Researcher: The target is the L1 transposable element RRM domain-containing protein of Micrurus lemniscatus lemniscatus, or possibly one domain of it.

Target sequence: MEDSLVYLEMDKAATYLRFQNIVESKEEDLEHVMAEILVEVLERDKDEILKELDEVYRVSTNYARRYKCPREVYIRFARRKVRDIIYKILRDETIKYKDKEITVLK

Starting nanobody, numbered sequentially along the chain: QVQLQESGGGLVEAGGSLRLSCLGSGLPISDYRMGWFRQAPGKEREFVASIFRAGLLTNYADSVKGRFTISRDNAKNTVYLQMSSLKPEDTAVYYCAGSRIGEPPVWGQGTQVTVSS

Predicted structure:
Amino acid sequence: MEDSLVYLEMDKAATYLRFQNIVESKEEDLEHVMAEILVEVLERDKDEILKELDEVYRVSTNYARRYKCPREVYIRFARRKVRDIIYKILRDETIKYKDKEITVLK
Amino acid sequence: QVQLQESGGGLVEAGGSLRLSCLGSGLPISDYRMGWFRQAPGKEREFVASIFRAGLLTNYADSVKGRFTISRDNAKNTVYLQMSSLKPEDTAVYYCAGSRIGEPPVWGQGTQVTVSS
């Protein structure tokens, strides 16, 4: 039981990416915002990208509230392979979005 | 398949500004990630800036951050490089390039930028 639970938790982590410095807007549609960014990265249709985004949400932290920086964006991808491709592309380049450098983390 | 032609190069004094243009023909550049590279005499060609298909994402070499701005106008099939606070070290032939995943890049012929002190 413990081994199966640990394996499941490790498998979930392998399908996530975290994004820093994604500019927030008050009434943002976060899934749409991230899909548009990823469409540029992957050169695929937006509908294809939307099918790969299982969950998209921001994480509220005391640091972000105190310093007024954008909250991290978490994305759980439907497929690990898609998550890995996106990570490799974005990790290898210094990418700006609305004049801020995006940081992608596992 | 797409053909690229740079323009806007020339002689400018240090601290000055220039705007380079890269006009695409044959095919729309809207399907391409576009970029600028430069090559000074005796040096290897180096990356300057790139801009993704819709213009939401950009990338700059450290040596030009804060001084150069890349932009695109897909309706005019054109990519721009606005250069400001120019230095003699920016002297080079500037090349426009376009790329798509899985394809070799397409290059323009280049435009000379000379920055005098």

Modeller: Every structure and outcome here is a prediction, and none rests on measurement.

Researcher: The binder's S99 and R100, in CDR3, only graze target E43. Does S99R+R100S weaken or strengthen its grip?

Modeller: It is predicted to weaken it, so the starting sequence remains the working design. The variant has no reliable pose, and such faint original contacts don't explain the loss.

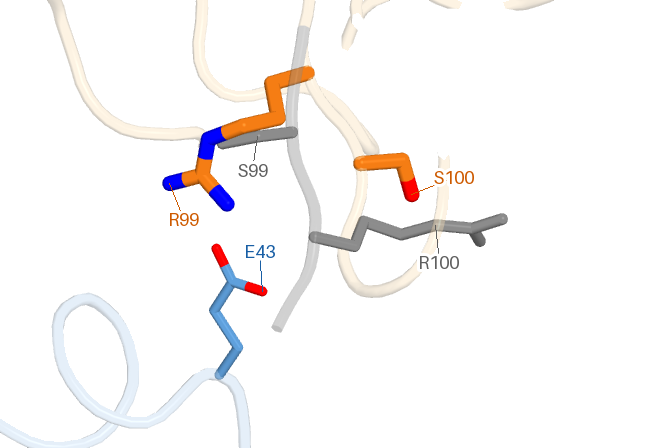
S99R+R100S beside target E43, with old side chains gray, new ones orange and target residues blue. Here and below, any dashes link polar atoms that lie close in one sampled model; the description keeps to bonds found in a majority of the models.

Researcher: In CDR2, F52 rests against target E40, V41 and I95. L56 lies against target E36 and E40, and its backbone hydrogen-bonds to E40. Should I worry about F52N+L56K?

Modeller: Yes, binding is predicted to worsen, and the binder cannot be placed with confidence. Both replacements trade hydrophobic side chains for polar ones, which may cost packing despite the acidic neighbours available to lysine.

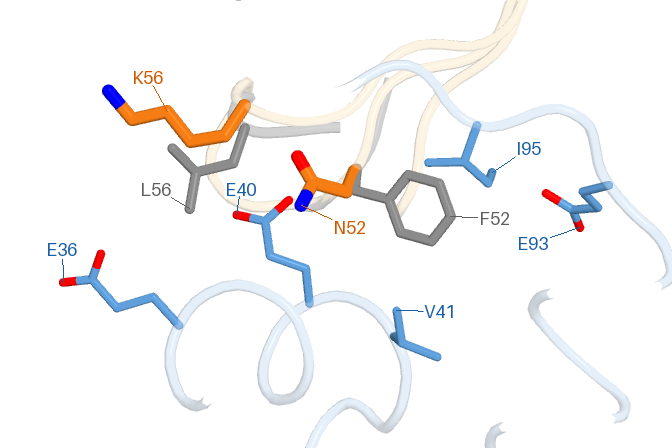
F52N+L56K overlaid on the earlier pose, near target E36, E40, V41 and I95.

Researcher: The backbone of A54, in CDR2, hydrogen-bonds to target E40. I101, in CDR3, makes a backbone bond to target E43 and packs against it. Would A54G+I101R destabilise the complex?

Modeller: Yes, the complex is likely much less stable, with no dependable pose. Arginine may fit poorly where the compact isoleucine sits, but the two effects can't be separated here.

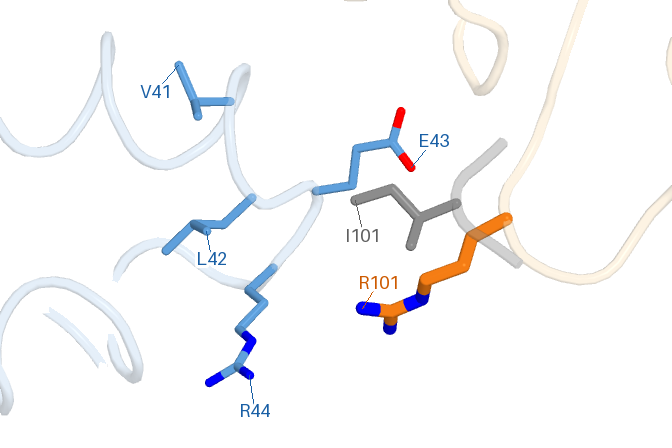
I101R beside target V41, L42, E43 and R44.

Researcher: Next to A54 and its backbone bond, G55 brushes target E40, while L57 nestles among target I37, E40, I95 and Y97. Is A54T+G55R+L57W expected to keep, gain or lose binding?

Modeller: It is likely to lose a great deal, and its placement is uncertain. All three side chains grow, which could crowd a loop lying close against the target.

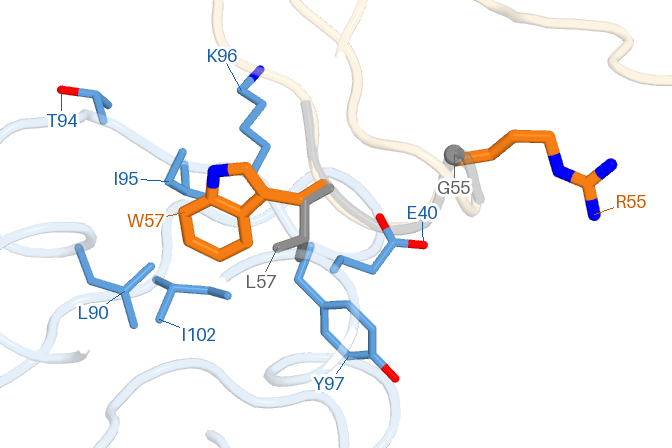
G55R and L57W overlaid on the earlier pose, near target E40, I95 and Y97.

Researcher: D31, in CDR1, has no lasting target contact. A54 bonds to target E40, and T58, in CDR2, shares a backbone-to-backbone hydrogen bond with target K96. How does D31N+A54G+T58Y compare with the working design?

Modeller: It far outperforms it in predicted affinity and becomes the working design. Y58 keeps the backbone bond, packs against K96 and hydrogen-bonds to target D99, including its backbone. G54 keeps its bond to E40, and N31 grazes target E43.

Elsewhere, G55 and L57 gain backbone bonds to E40. Binder R53 gains a bond to target R44's backbone but stops packing against E43, and binder K65 loses its salt bridge with target E101. Tyrosine plausibly offers a ring for the lysine's carbon chain and a hydroxyl for the aspartate, while glycine may help the loop settle around E40. No replacement can be credited alone.

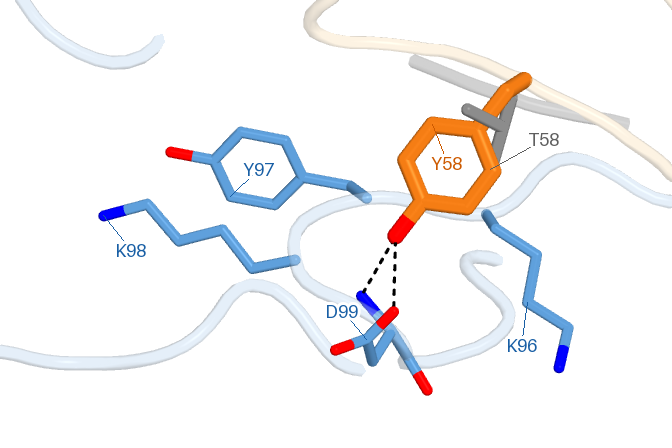
T58Y beside target K96, Y97, K98 and D99.

Researcher: F52 packs against target E40, V41 and I95, L56 against E36, E40 and now Y97, and Y58 engages K96 and D99. Is F52R+L56Q+Y58N likely to hurt the interaction?

Modeller: Yes, it likely hurts it badly, and no convincing pose emerges. Removing two rings and a leucine probably strips away much of the loop's packing surface.

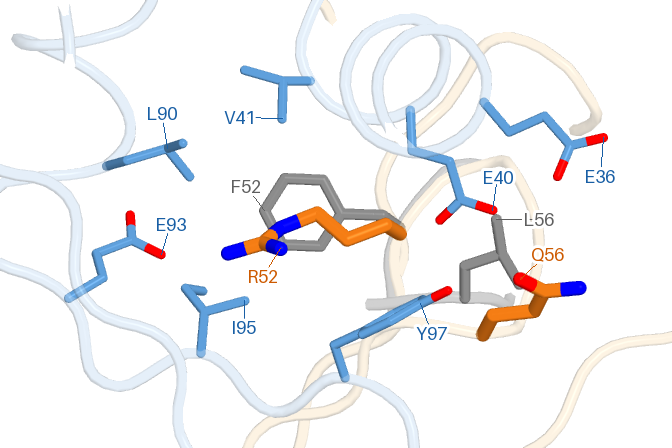
F52R and L56Q overlaid on the earlier pose, near target E36, E40, V41, I95 and Y97.

Researcher: N31 skims target E43, Y58 holds target K96 and D99, and I101 contacts target E43 and I89. Does N31T+Y58W+I101K weaken or strengthen the grip?

Modeller: The predicted grip is far weaker, with the pose unresolved. Tryptophan is aromatic but lacks tyrosine's hydroxyl, and lysine puts a charge where isoleucine packs. Either could matter.

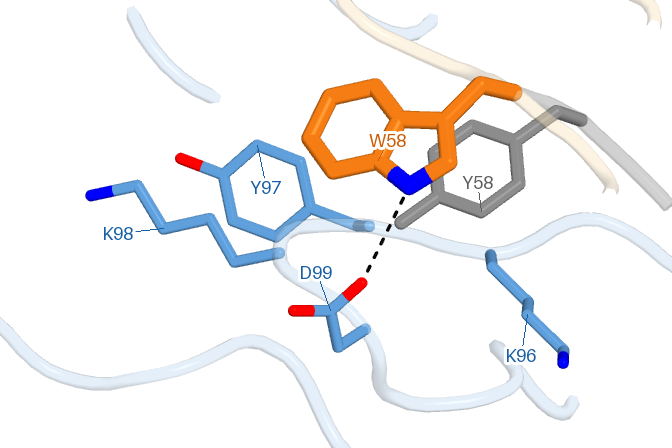
Y58W beside target K96, Y97, K98 and D99.

Researcher: R53, in CDR2, bonds to the backbones of target V39 and R44 and leans on E40. G55's backbone bonds to E40, and N31 grazes E43. Could N31S+R53A+G55A wreck binding?

Modeller: Yes, binding is predicted to worsen sharply. The binder shifts, S31 has no steady contact, and both alanines merely brush E40. Alanine cannot reach as arginine does, and a methyl at 55 may disturb the backbone shape that glycine allows.

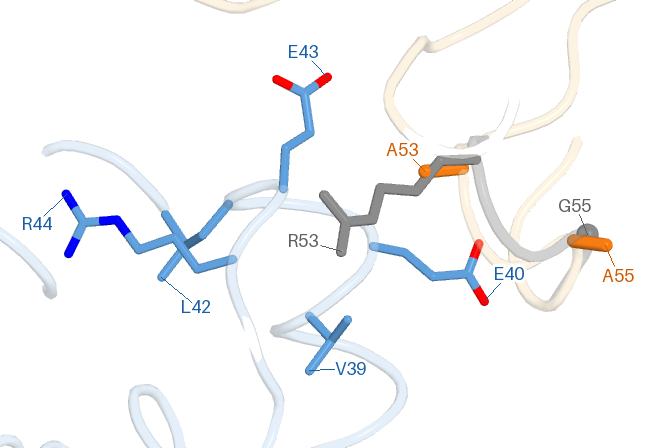
R53A and G55A beside target V39, E40, E43 and R44.

Researcher: N59, in CDR2, packs against target T94 and bonds to its backbone. R53 reaches target V39 and R44, and Y58 target K96 and D99. Would R53L+Y58T+N59D destabilise the complex?

Modeller: Yes, probably severely, and there is no trustworthy pose. Leucine has no side-chain hydrogen-bond donor, threonine lacks tyrosine's reach, and aspartate is a poor partner for a backbone carbonyl, so several contacts may fail together.

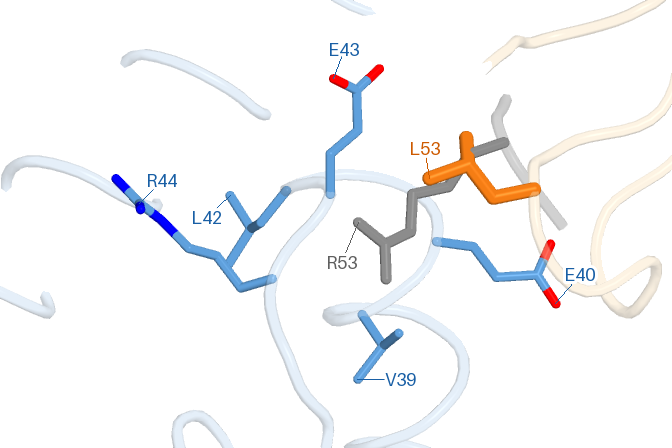
R53L beside target V39, E40, L42, E43 and R44.

Researcher: F52 and L57 both pack against target E40 and I95, with L57 also meeting I37 and Y97. N59 bonds to target T94. Should F52Y+L57Y+N59L keep, gain or lose binding?

Modeller: A large loss is expected, and the docking is uncertain. The tyrosines may push extra bulk and hydroxyls into a hydrophobic patch, while leucine's side chain cannot hydrogen-bond to T94.

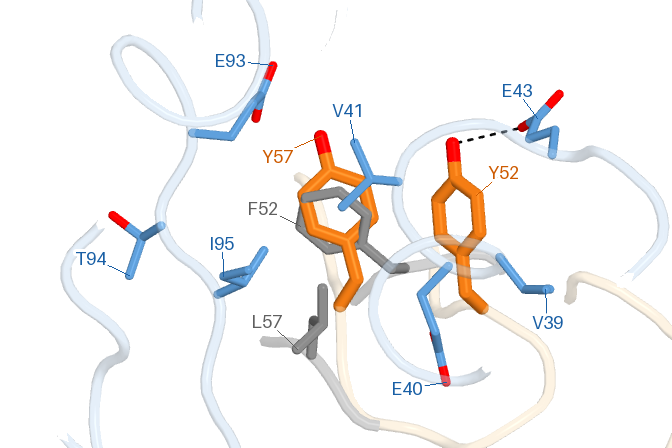
F52Y and L57Y beside target E40, V41, T94 and I95.

Researcher: R53 bonds to the backbones of target V39 and R44, and N59 both packs against and bonds to target T94. How does R53H+N59S compare with the working design?

Modeller: It outperforms it in predicted affinity and takes over as the working design. H53 gives up those hydrogen bonds and packs against V39 and E40. S59 keeps the bond to T94's backbone without the packing, and F52 no longer packs against target V41. A compact ring may suit the end of this target helix, but the contacts don't clearly explain the gain.

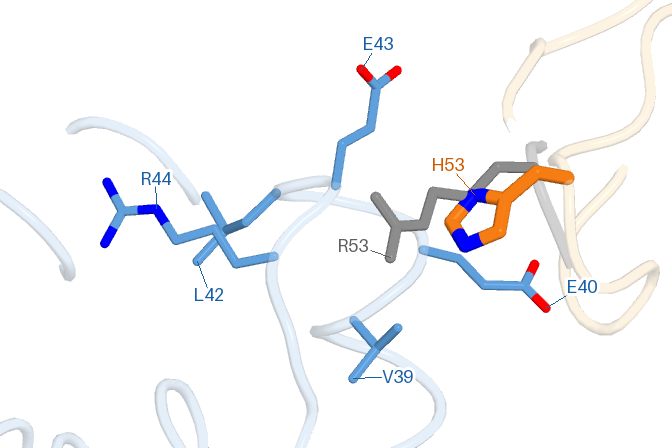
R53H beside target V39, E40, L42, E43 and R44.

Researcher: H53 rests on target V39 and E40, L57 sits among target I37, E40, I95 and Y97, and I101 now packs against target L42 and E43. Is H53N+L57Y+I101N likely to hurt the interaction?

Modeller: Yes, it likely does considerable harm, leaving no credible pose. The asparagines offer less packing surface, and tyrosine may again be too large at 57.

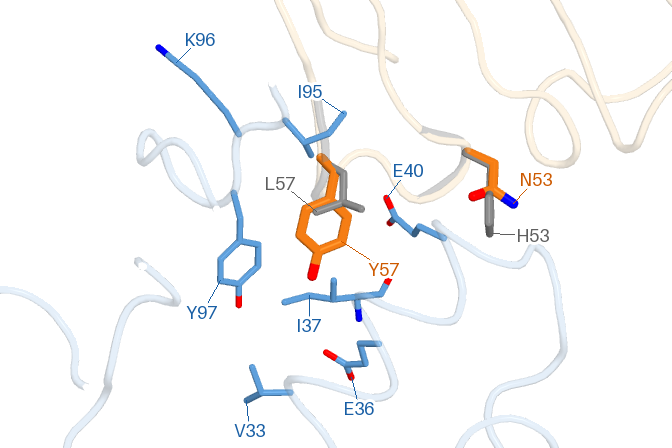
H53N and L57Y overlaid on the earlier pose, near target I37, E40, I95 and Y97.

Researcher: G55 and L57 both make backbone bonds to target E40, and the leucine also contacts I37, I95 and Y97. Does G55H+L57A weaken or strengthen the grip?

Modeller: It weakens the modelled grip greatly, and the binder's position is unclear. Alanine probably leaves the leucine's space underfilled, while histidine may strain the turn at 55.

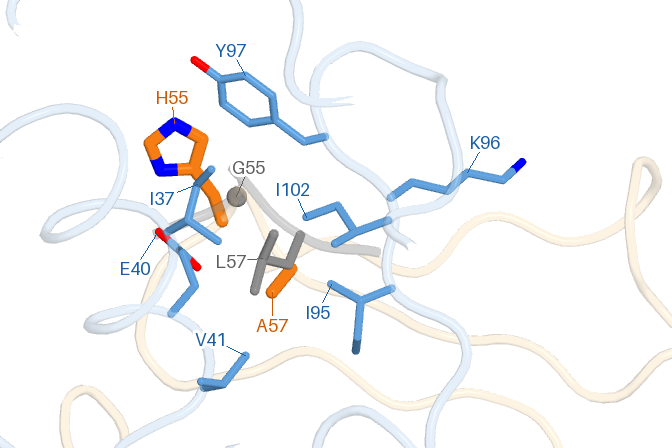
G55H and L57A beside target I37, E40, I95 and Y97.

Researcher: G54's backbone bonds to target E40, Y58 engages target K96 and D99, and P105, in CDR3, has no regular contact. Should G54S+Y58T+P105A worry me?

Modeller: Yes, predicted binding falls steeply. S54 keeps the backbone bond and adds another bond to E40, but G55 and L56 lose theirs. T58 retains only the backbone bond to K96, and A105 stays out of contact. H53 trades its packing on target V39 for a bond to E43, and binder Y60 settles against K96. These additions apparently cannot offset the disturbed loop and the missing tyrosine.

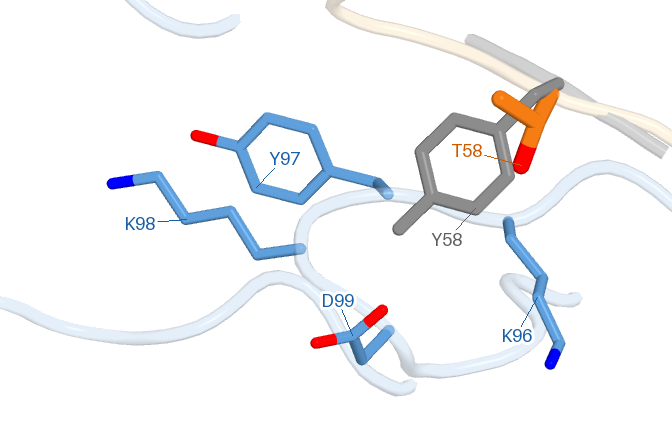
Y58T beside target K96, Y97, K98 and D99.

Researcher: G54 and L56 both bond to target E40 through their backbones, and L56 packs against E36, E40 and Y97. Would G54V+L56S destabilise the complex?

Modeller: Yes, it is likely far less stable, with no well-defined pose. Branched valine may restrict the turn, and serine is probably too small to replace the leucine's packing.

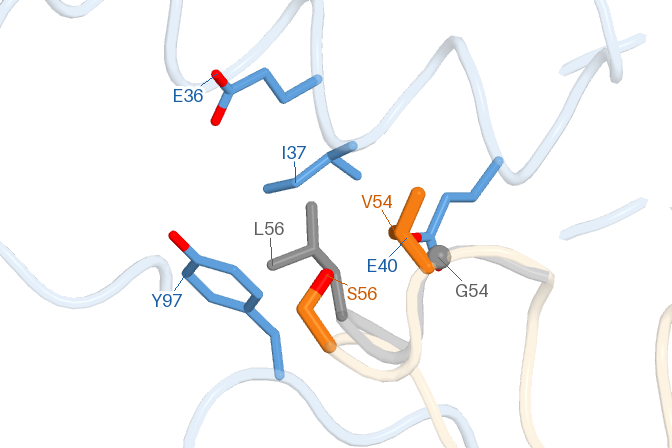
G54V+L56S overlaid on the earlier pose, near target E36, I37, E40 and Y97.

Researcher: Binder R33, in CDR1, forms a salt bridge with target E93, while G54 and G55 bond to target E40. Is R33Y+G54F+G55K expected to keep, gain or lose binding?

Modeller: It is likely to lose heavily, and no pose can be trusted. Tyrosine cannot form the salt bridge, and two large side chains probably crowd the glycine turn.

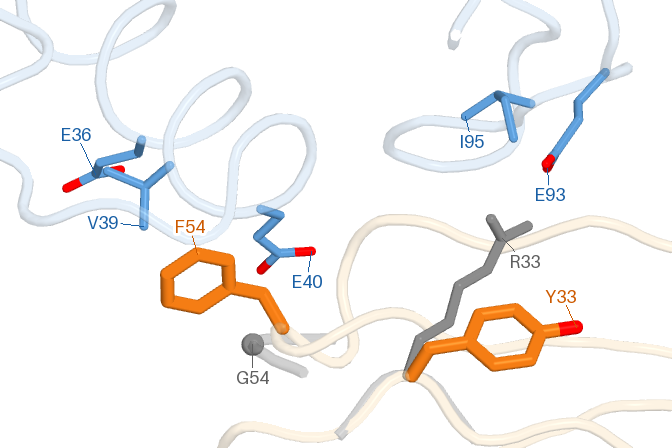
R33Y and G54F overlaid on the earlier pose, near target V39, E40 and E93.

Researcher: R33 pairs with target E93, H53 packs against target V39 and E40, and Y58 holds target K96 and D99. How does R33H+H53R+Y58Q compare with the working design?

Modeller: Its predicted affinity falls far short, and the pose moves. H33 has no steady contact, and Q58 keeps only the backbone bond to K96. R53 bonds to the backbones of target V39, L42 and R44 and packs against V39 and E43, but G54 loses its bond to E40 and I101 its packing against L42. Arginine's extra bonds seemingly don't compensate for the losses elsewhere.

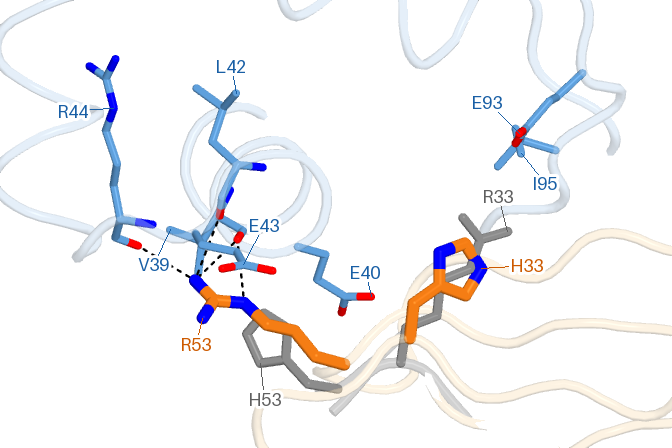
R33H and H53R beside target V39, L42, E43, R44 and E93.

Researcher: Y58 contacts target K96 and D99, whereas R100 only skims target E43. Is Y58I+R100I likely to hurt the interaction?

Modeller: Yes, it likely hurts it a lot, and the pose is doubtful. Isoleucine's side chain cannot bond to D99, though the replacement at 100 may also contribute.

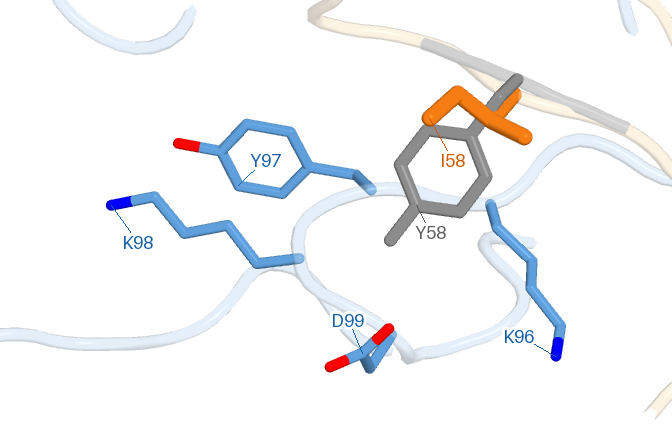
Y58I overlaid on the earlier pose, near target K96, Y97, K98 and D99.

Researcher: Beside Y58 and its contacts with target K96 and D99, S59 bonds to the backbone of target T94. Does Y58K+S59V weaken or strengthen the grip?

Modeller: It is predicted to weaken it greatly, without a reliable pose. Lysine could pair with D99 but would sit near the like-charged K96, and valine lacks serine's hydroxyl.

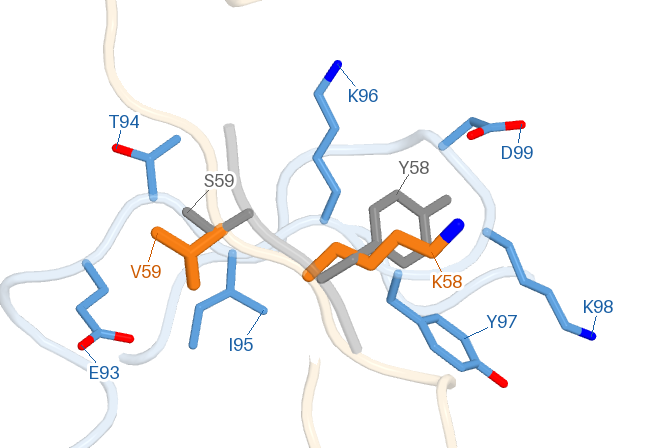
Y58K+S59V beside target T94, K96, K98 and D99.

Researcher: Which design is best overall?

Modeller: The one carrying D31N+R53H+A54G+T58Y+N59S. It is predicted to bind far better than the start, with moderate confidence in its interface.

Final sequence: QVQLQESGGGLVEAGGSLRLSCLGSGLPISNYRMGWFRQAPGKEREFVASIFHGGLLYSYADSVKGRFTISRDNAKNTVYLQMSSLKPEDTAVYYCAGSRIGEPPVWGQGTQVTVSS

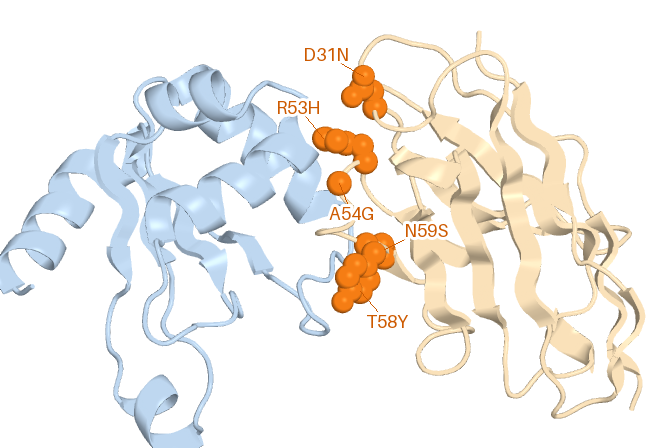
The final complex, with the target pale blue, the binder pale orange and side chains differing from the start as orange spheres.

Researcher: What does this target want from a binder?

Modeller: The predictions favor an interface carried by CDR2. G54, G55, L56 and L57 hold target E40 through backbone hydrogen bonds, with glycines apparently suiting the turn. F52, L56 and L57 supply hydrophobic packing against the helix around E40 and against target I95 and Y97. Tyrosine at 58 provides a ring for target K96 and a hydroxyl for D99. Histidine at 53 and serine at 59 are favored as a pair, meeting target V39 and T94 respectively. Outside CDR2, R33 supplies a positive charge for target E93, and I101 packs against target L42 and E43.

The predictions discourage bulk at 54 and 55, polar replacements at 52, 56 and 101, much larger or smaller residues at 57, and giving up Y58 or R33. Every variant combines replacements, so each of these preferences is an inference.